The target was the ArnR1-like winged helix-turn-helix domain-containing protein from Thermoprotei.

Target sequence: MSLPRSPASIIARIIEALAENGGIMKDNQLFELLRREFDISYSDMMKYLMLLEIRGFVTVSSARENVRIVSLTRFGKEQLGVR

Starting minibinder sequence: IKRLERRLLRLLKRAEGVFGRLVDEYDAARGRRAKARVRRRLLAAIRRHRPTFNRAYRRIARVNGGPSPRASVLLATFNVIAAEAIADTPPP

Structure prediction before any mutation:
């Protein structure tokens, strides 16, 4: 699976945004933030979130009605020194 | 401190470029032997880039008197891109 241009910068921004927002964001909130800085689709963002979830950094939960919640895991918070 | 964090970002992007090229070579390689050689080169590249990155990260932590939030984000990102490159180049 090929990632879009500059995946490291986008991944770093996702992690940073979650850390800045108390470890939790809605998917549309995160997407709006990312598309300001990057040429990125919603599906690209979801691929990055899946990668982070596989690595144990975030959890993506369905809240219902096409709303997903992206949260830093305990491991993710510990790695960033959040809290 | 900002100068050191910019260097860490440059190291991250350099590693990303090297790993990405090797993943592309792996995808283009024909046959198990050729893919295995490219995978071996990728693993060697990760082994080479990680200590340099880790040293730069630790220097920032020392200068900052503790973990730098920006540097910690970059370290996490390095670990993610390295793990993904490995996953994208499975043993043939």
């Amino acid at each position: 699976m090929s990632l879009p241009r500059s995946p490291a910068s986008i991944i770093a921004r996702i992690i940073e945004a979650l850390a800045e927002n108390g470890g939790i964001m809605k998917d549309n909130q995160l997407f709006e933030l990312l598309r300001r800085e990057f040429d990125i689709s919603y599906s690209d963002m979801m691929k990055y979130l899946m990668l982070l979830e596989i690595r144990g950094f975030v959890t993506v939960s369905s809240a219902r009605e096409n709303v997903r919640i992206v949260s830093l895991t305990r491991f993710g918070k510990e790695q960033l020194g959040v809290r | 401190i900002k100068r050191l964090e910019r260097r860490l970002l440059r190291l991250l992007k350099r590693a990303e470029g090297v790993f990405g090229r090797l993943v592309d070579e792996y995808d283009a390689a024909r046959g198990r032997r050729a893919k295995a050689r490219v995978r071996r080169r990728l693993l060697a590249a990760i082994r080479r880039h990680r200590p340099t990155f880790n040293r730069a990260y630790r220097r920032i932590a020392r200068v900052n008197g503790g973990p730098s939030p920006r540097a910690s984000v970059l370290l996490a990102t390095f670990n993610v891109i390295a793990a993904e490159a490995i996953a994208d180049t499975p043993p043939p």

All structures and outcomes were computed rather than measured, with each change in binding reflecting how a structure prediction model scored the variant's interface.

## Variant 1: Glu16His

Glu16His, in the binder's first helix, was predicted to impair binding. The glutamate had rested against target Ser6, Pro7 and Ala8 and formed a hydrogen bond to the Ala8 backbone. With histidine, the binder could not be placed reliably. A mostly neutral ring was probably a poor substitute for the charged acceptor, and the starting design remained the incumbent.

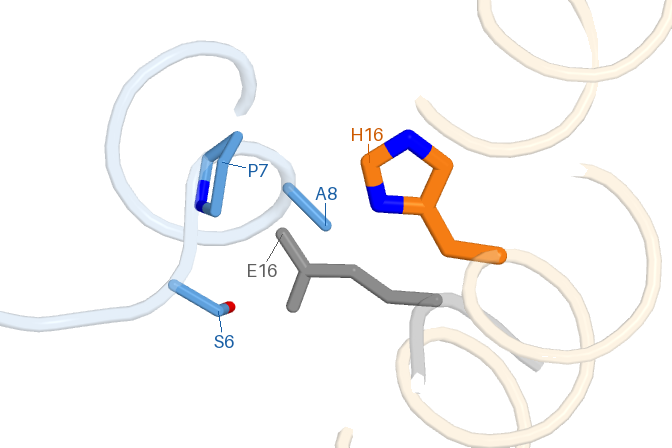
Glu16His is shown with the old side chain in gray, the new one in orange, and target Ser6, Pro7 and Ala8 in blue. Here and below, any dashes link polar atoms that lie close in one sampled model; the text goes by what most predictions agree on, which may be fewer bonds.

## Variant 2: Ala76Leu

Predicted affinity fell with Ala76Leu, in the binder's third helix. Alanine's methyl group had sat against target Phe57, whereas the leucine variant had no dependable pose. Leucine often suits an aromatic neighbor, but here there may have been too little room for it.

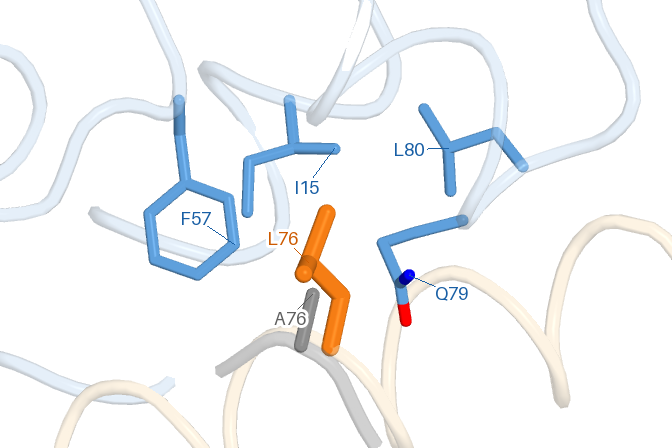
Ala76Leu is shown with target Ile15, Phe57, Gln79 and Leu80.

## Variant 3: Ile81Met

Ile81Met, farther along the third helix, was inferior by the score. Isoleucine had covered target Ala8, and methionine left the docking uncertain. A flexible, unbranched chain may have fitted that small nonpolar surface less snugly.

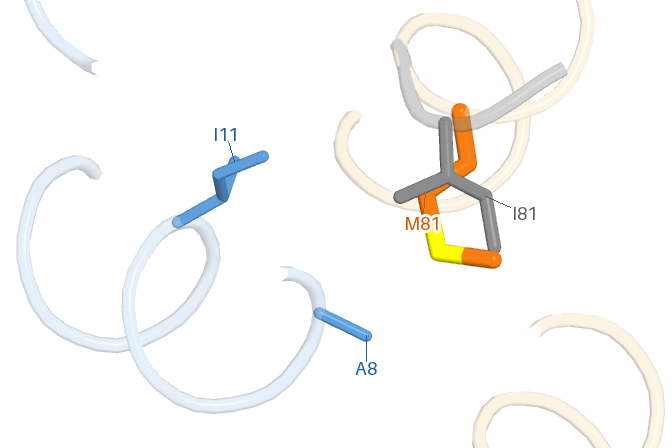
Ile81Met appears beside target Ala8 and Ile11.

## Variant 4: Glu16Asn

With Glu16Asn in the binder, predicted affinity fell sharply. No trustworthy arrangement replaced the glutamate's contacts with target Ser6, Pro7 and Ala8. These residues lay at the start of a helix, where exposed backbone NH groups tend to favor a negative partner. Asparagine can accept a hydrogen bond, so the missing charge was a plausible cause.

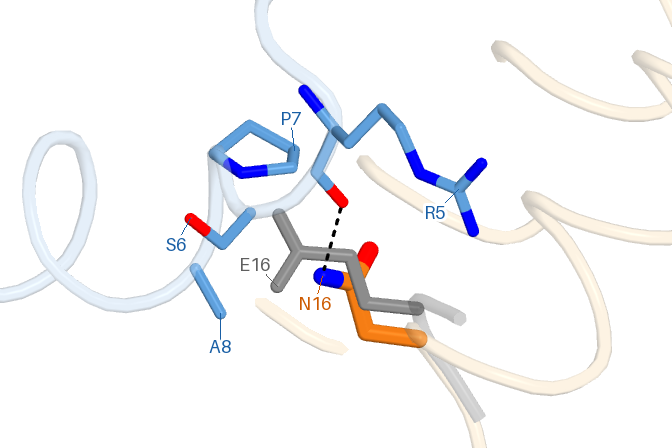
Glu16Asn is shown with target Arg5, Ser6, Pro7 and Ala8.

## Variant 5: Thr77Leu

Thr77Leu, in the third helix, was predicted to impair binding severely. Threonine had nestled among target Ala8, Ile11 and Ala12, but the variant lacked a well-defined pose. Small alanines let helices approach closely, and the larger leucine probably obstructed that approach.

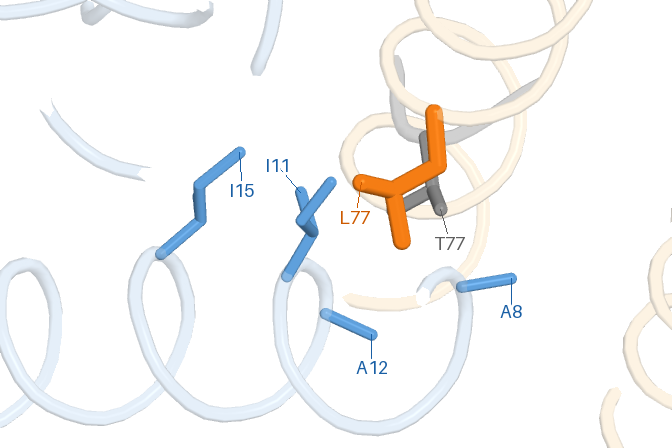
Thr77Leu appears among target Ala8, Ile11, Ala12 and Ile15.

## Variant 6: Val80Trp

Val80Trp, one helical turn farther on, was far inferior by the score. Valine had made a nonpolar contact with target Ile11. With tryptophan, the placement of the binder became doubtful, suggesting that the broad indole ring exceeded the available space.

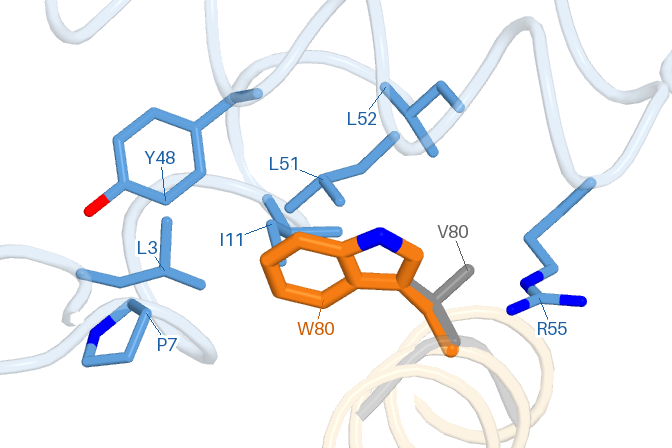
Val80Trp is laid onto the earlier design's pose, with target residues including Ile11, Leu51, Leu52 and Arg55.

## Variant 7: Glu16Leu

The binder substitution Glu16Leu brought a steep fall in predicted affinity. Leucine's side chain could not reproduce the hydrogen bond to the target Ala8 backbone, and no reliable complex emerged. Nonpolar contact alone seemed insufficient at this helix end. The starting design was still the incumbent.

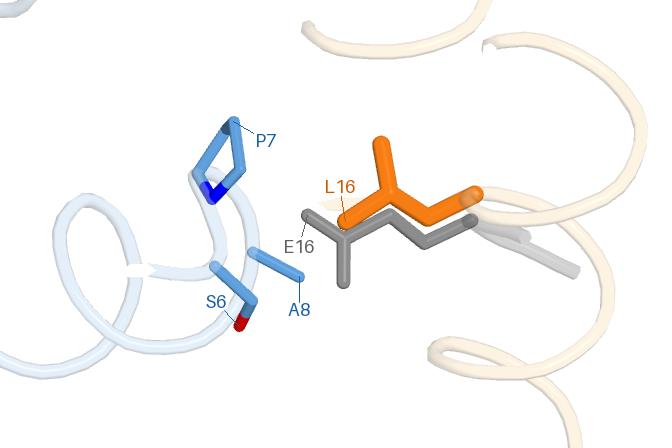
Glu16Leu is shown beside target Ser6, Pro7 and Ala8.

## Variant 8: Leu9Phe

Leu9Phe, in the first helix, was predicted to improve binding. Leucine had made no consistent contact with the target, while phenylalanine just grazed target Ser9. The ring may have extended the edge of the interface, although so faint a contact did not fully explain the gain. This variant became the incumbent.

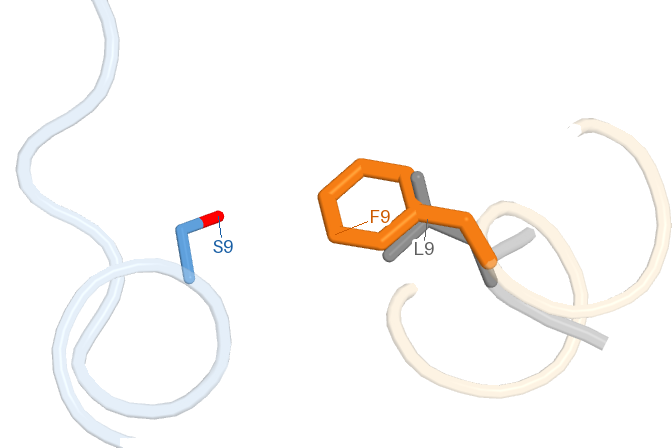
Leu9Phe appears next to target Ser9.

## Variant 9: Thr77Glu

Predicted affinity fell greatly when Thr77Glu was added to the new incumbent. Threonine's close fit against target Ala8, Ile11 and Ala12 gave way to an uncertain pose. Like leucine, glutamate was probably too large for the site, with the likely added cost of burying a charge among nonpolar groups.

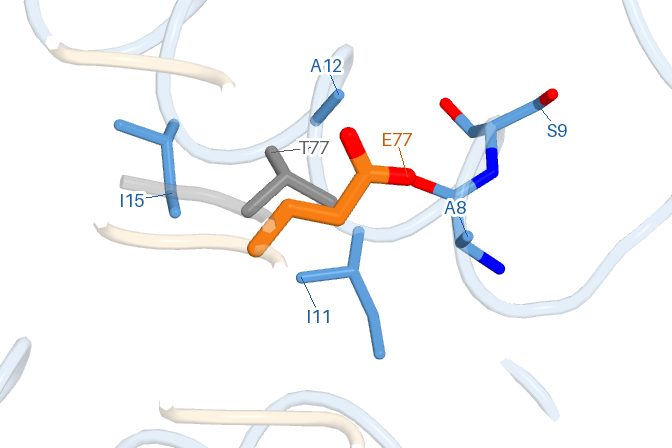
Thr77Glu is shown with target Ala8, Ser9, Ile11, Ala12 and Ile15.

## Variant 10: Val80Ile

Val80Ile was superior by the score. In the incumbent, valine had contacted target Ile11, Leu52 and Phe57; isoleucine lay against Ile11 and Phe57. It gained no new partner, so the contacts alone did not account for the result. Its extra carbon may have filled the hydrophobic patch better while preserving valine's branched shape. The substitution was carried forward with Leu9Phe.

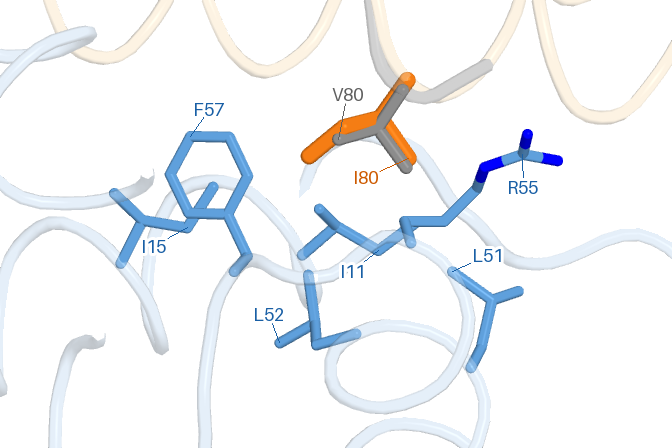
Val80Ile appears among target Ile11, Ile15, Leu51, Leu52, Arg55 and Phe57.

## Variant 11: Glu16Asp

Glu16Asp in the binder left predicted affinity essentially unchanged. Aspartate kept both the contact with target Ala8 and the hydrogen bond to its backbone, and it also met target Pro7. Elsewhere, the backbone of binder Ala83 gained a hydrogen bond to target Arg55.

Aspartate and asparagine are nearly the same size, so their different outcomes suggested that the carboxylate mattered more than side-chain length. With no clear gain, the incumbent kept its glutamate.

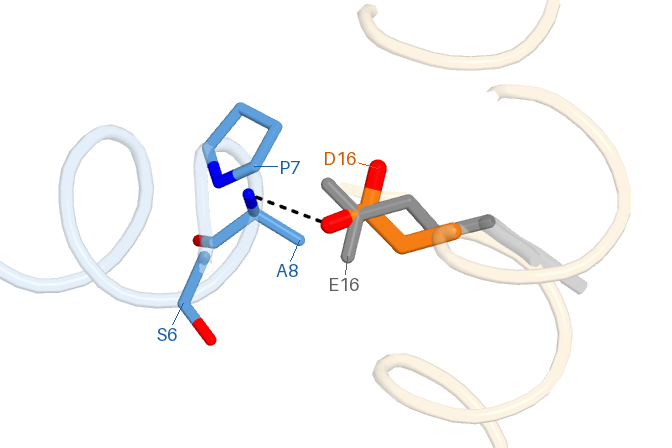
Glu16Asp is shown with target Ser6, Pro7 and Ala8.

## Variant 12: Ile80Trp

Ile80Trp was predicted to impair binding greatly. Isoleucine had fitted against target Ile11 and Phe57, and tryptophan again left the binder without a credible placement. The patch apparently had room for a little more than valine, but not for a rigid double ring.

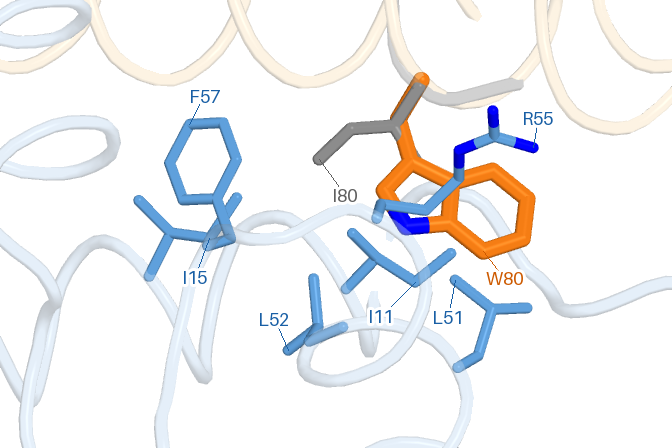
Ile80Trp is overlaid on the earlier design's pose, with target residues including Ile11, Leu52 and Phe57.

## Variant 13: Ala83Tyr

Ala83Tyr, in the third helix, was inferior to the incumbent by the score. Both alanine and tyrosine leaned on target Arg55, so the contacts offered no clear explanation. Aromatic rings can pair favorably with arginine, but the extra bulk may have been awkward here.

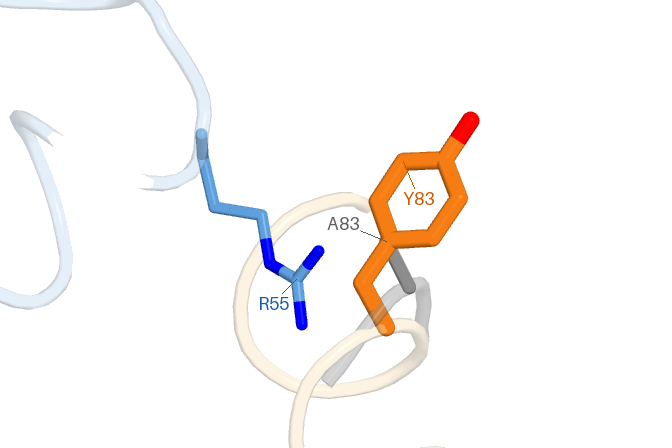
Ala83Tyr appears beside target Arg55.

## Variant 14: Glu16Tyr

A large fall in predicted affinity followed the binder substitution Glu16Tyr. Glutamate had bonded to the target Ala8 backbone, whereas the tyrosine variant could not be docked with any certainty. A neutral hydroxyl on a large ring seemed unable to replace a carboxylate, in keeping with the other uncharged residues tried here.

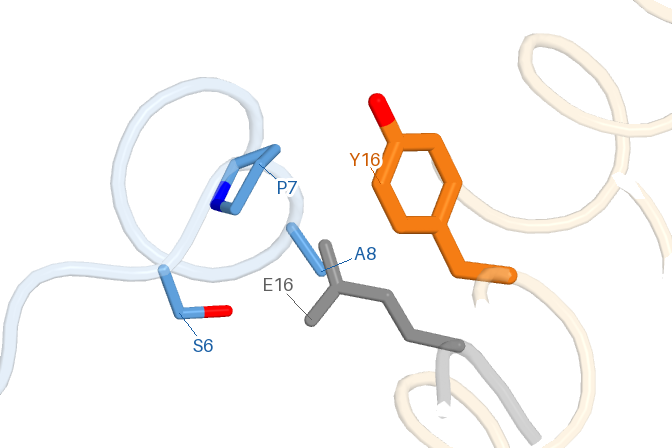
Glu16Tyr is shown near target Ser6, Pro7 and Ala8.

## Variant 15: Ala83Gly

Ala83Gly was predicted to impair binding. Alanine's contact with target Arg55 dwindled to a light brush once the methyl group was gone, and glycine may also have loosened the helix. Together with the tyrosine result, this suggested a preference for a small side chain over either a bulky one or none.

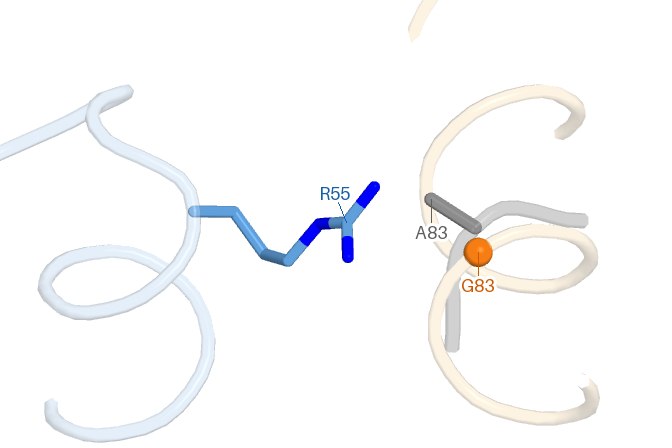
Ala83Gly is shown next to target Arg55.

## Variant 16: Ser72Tyr

By the score, Ser72Tyr in the third helix was far inferior. Serine had only skimmed target Leu80, yet its replacement left no reliable pose. A light contact need not mean spare room, and the ring may have collided with the target around Leu80.

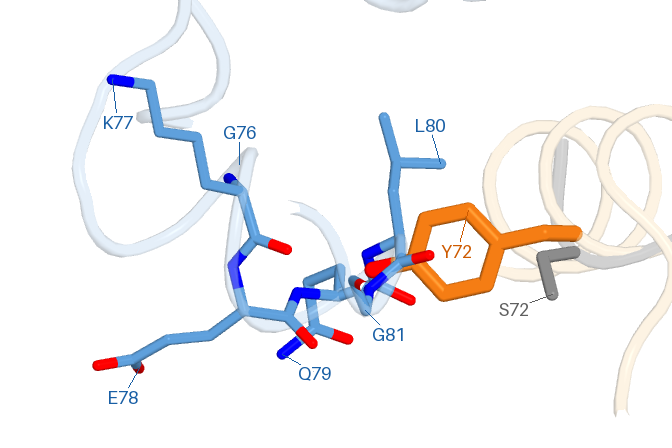
Ser72Tyr is laid onto the earlier design's pose, beside the target stretch from Gly76 to Gly81.

## Variant 17: Pro69Leu

Predicted affinity rose with Pro69Leu, early in the third helix. Proline had no persistent target contact, while leucine reached target Ala19, plausibly lengthening the nonpolar interface. The backbone of binder Ala83 also gained a hydrogen bond to target Arg55, although the same bond had accompanied Glu16Asp without a net benefit. This variant became the incumbent.

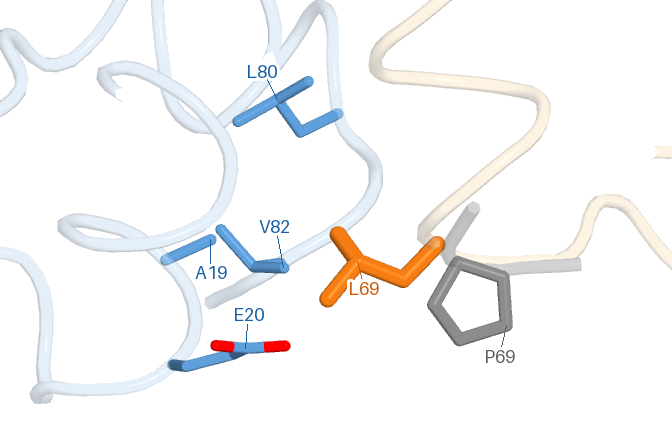
Pro69Leu appears with target Ala19, Glu20, Leu80 and Val82.

## The resulting design

The best design combined Leu9Phe, Pro69Leu and Val80Ile. It was far superior to the start by the score, and its interface was predicted with confidence.

Final sequence: IKRLERRLFRLLKRAEGVFGRLVDEYDAARGRRAKARVRRRLLAAIRRHRPTFNRAYRRIARVNGGPSLRASVLLATFNIIAAEAIADTPPP

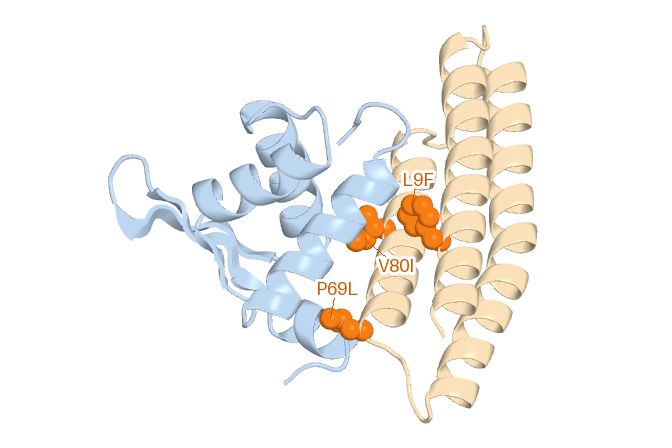
The whole final complex is shown with the target in pale blue, the binder in pale orange, and the side chains that differ from the start as orange spheres.

## What the predictions favored

The modelled interface rested mainly on the binder's third helix, laid across target Ala8, Ile11, Ala12, Ile15 and Phe57. The predictions favored small side chains at binder Ser72, Ala76 and Thr77, alanine at position 83, and branched hydrophobic ones at Leu69, Ile80 and Ile81. On the first helix, they favored phenylalanine at position 9 and a carboxylate, either glutamate or aspartate, at position 16 to meet the target Ala8 backbone.

Other contacts were never varied, so their importance remained untested. Binder Arg70 and Glu84 formed salt bridges with target Glu16 and Arg55, respectively, and binder Lys13 made a hydrogen bond to target Ser9. Binder Leu12 covered target Ala8, while binder Val73 sat against target Ala12, Ile15 and Glu16.

The predictions argued against an uncharged residue at binder position 16, bulky side chains at 72, 76, 77 or 83, tryptophan at 80, methionine at 81 and glycine at 83. They favored a compact, closely fitting center, an acidic anchor at the start of the target helix, and added hydrophobic reach at the edges.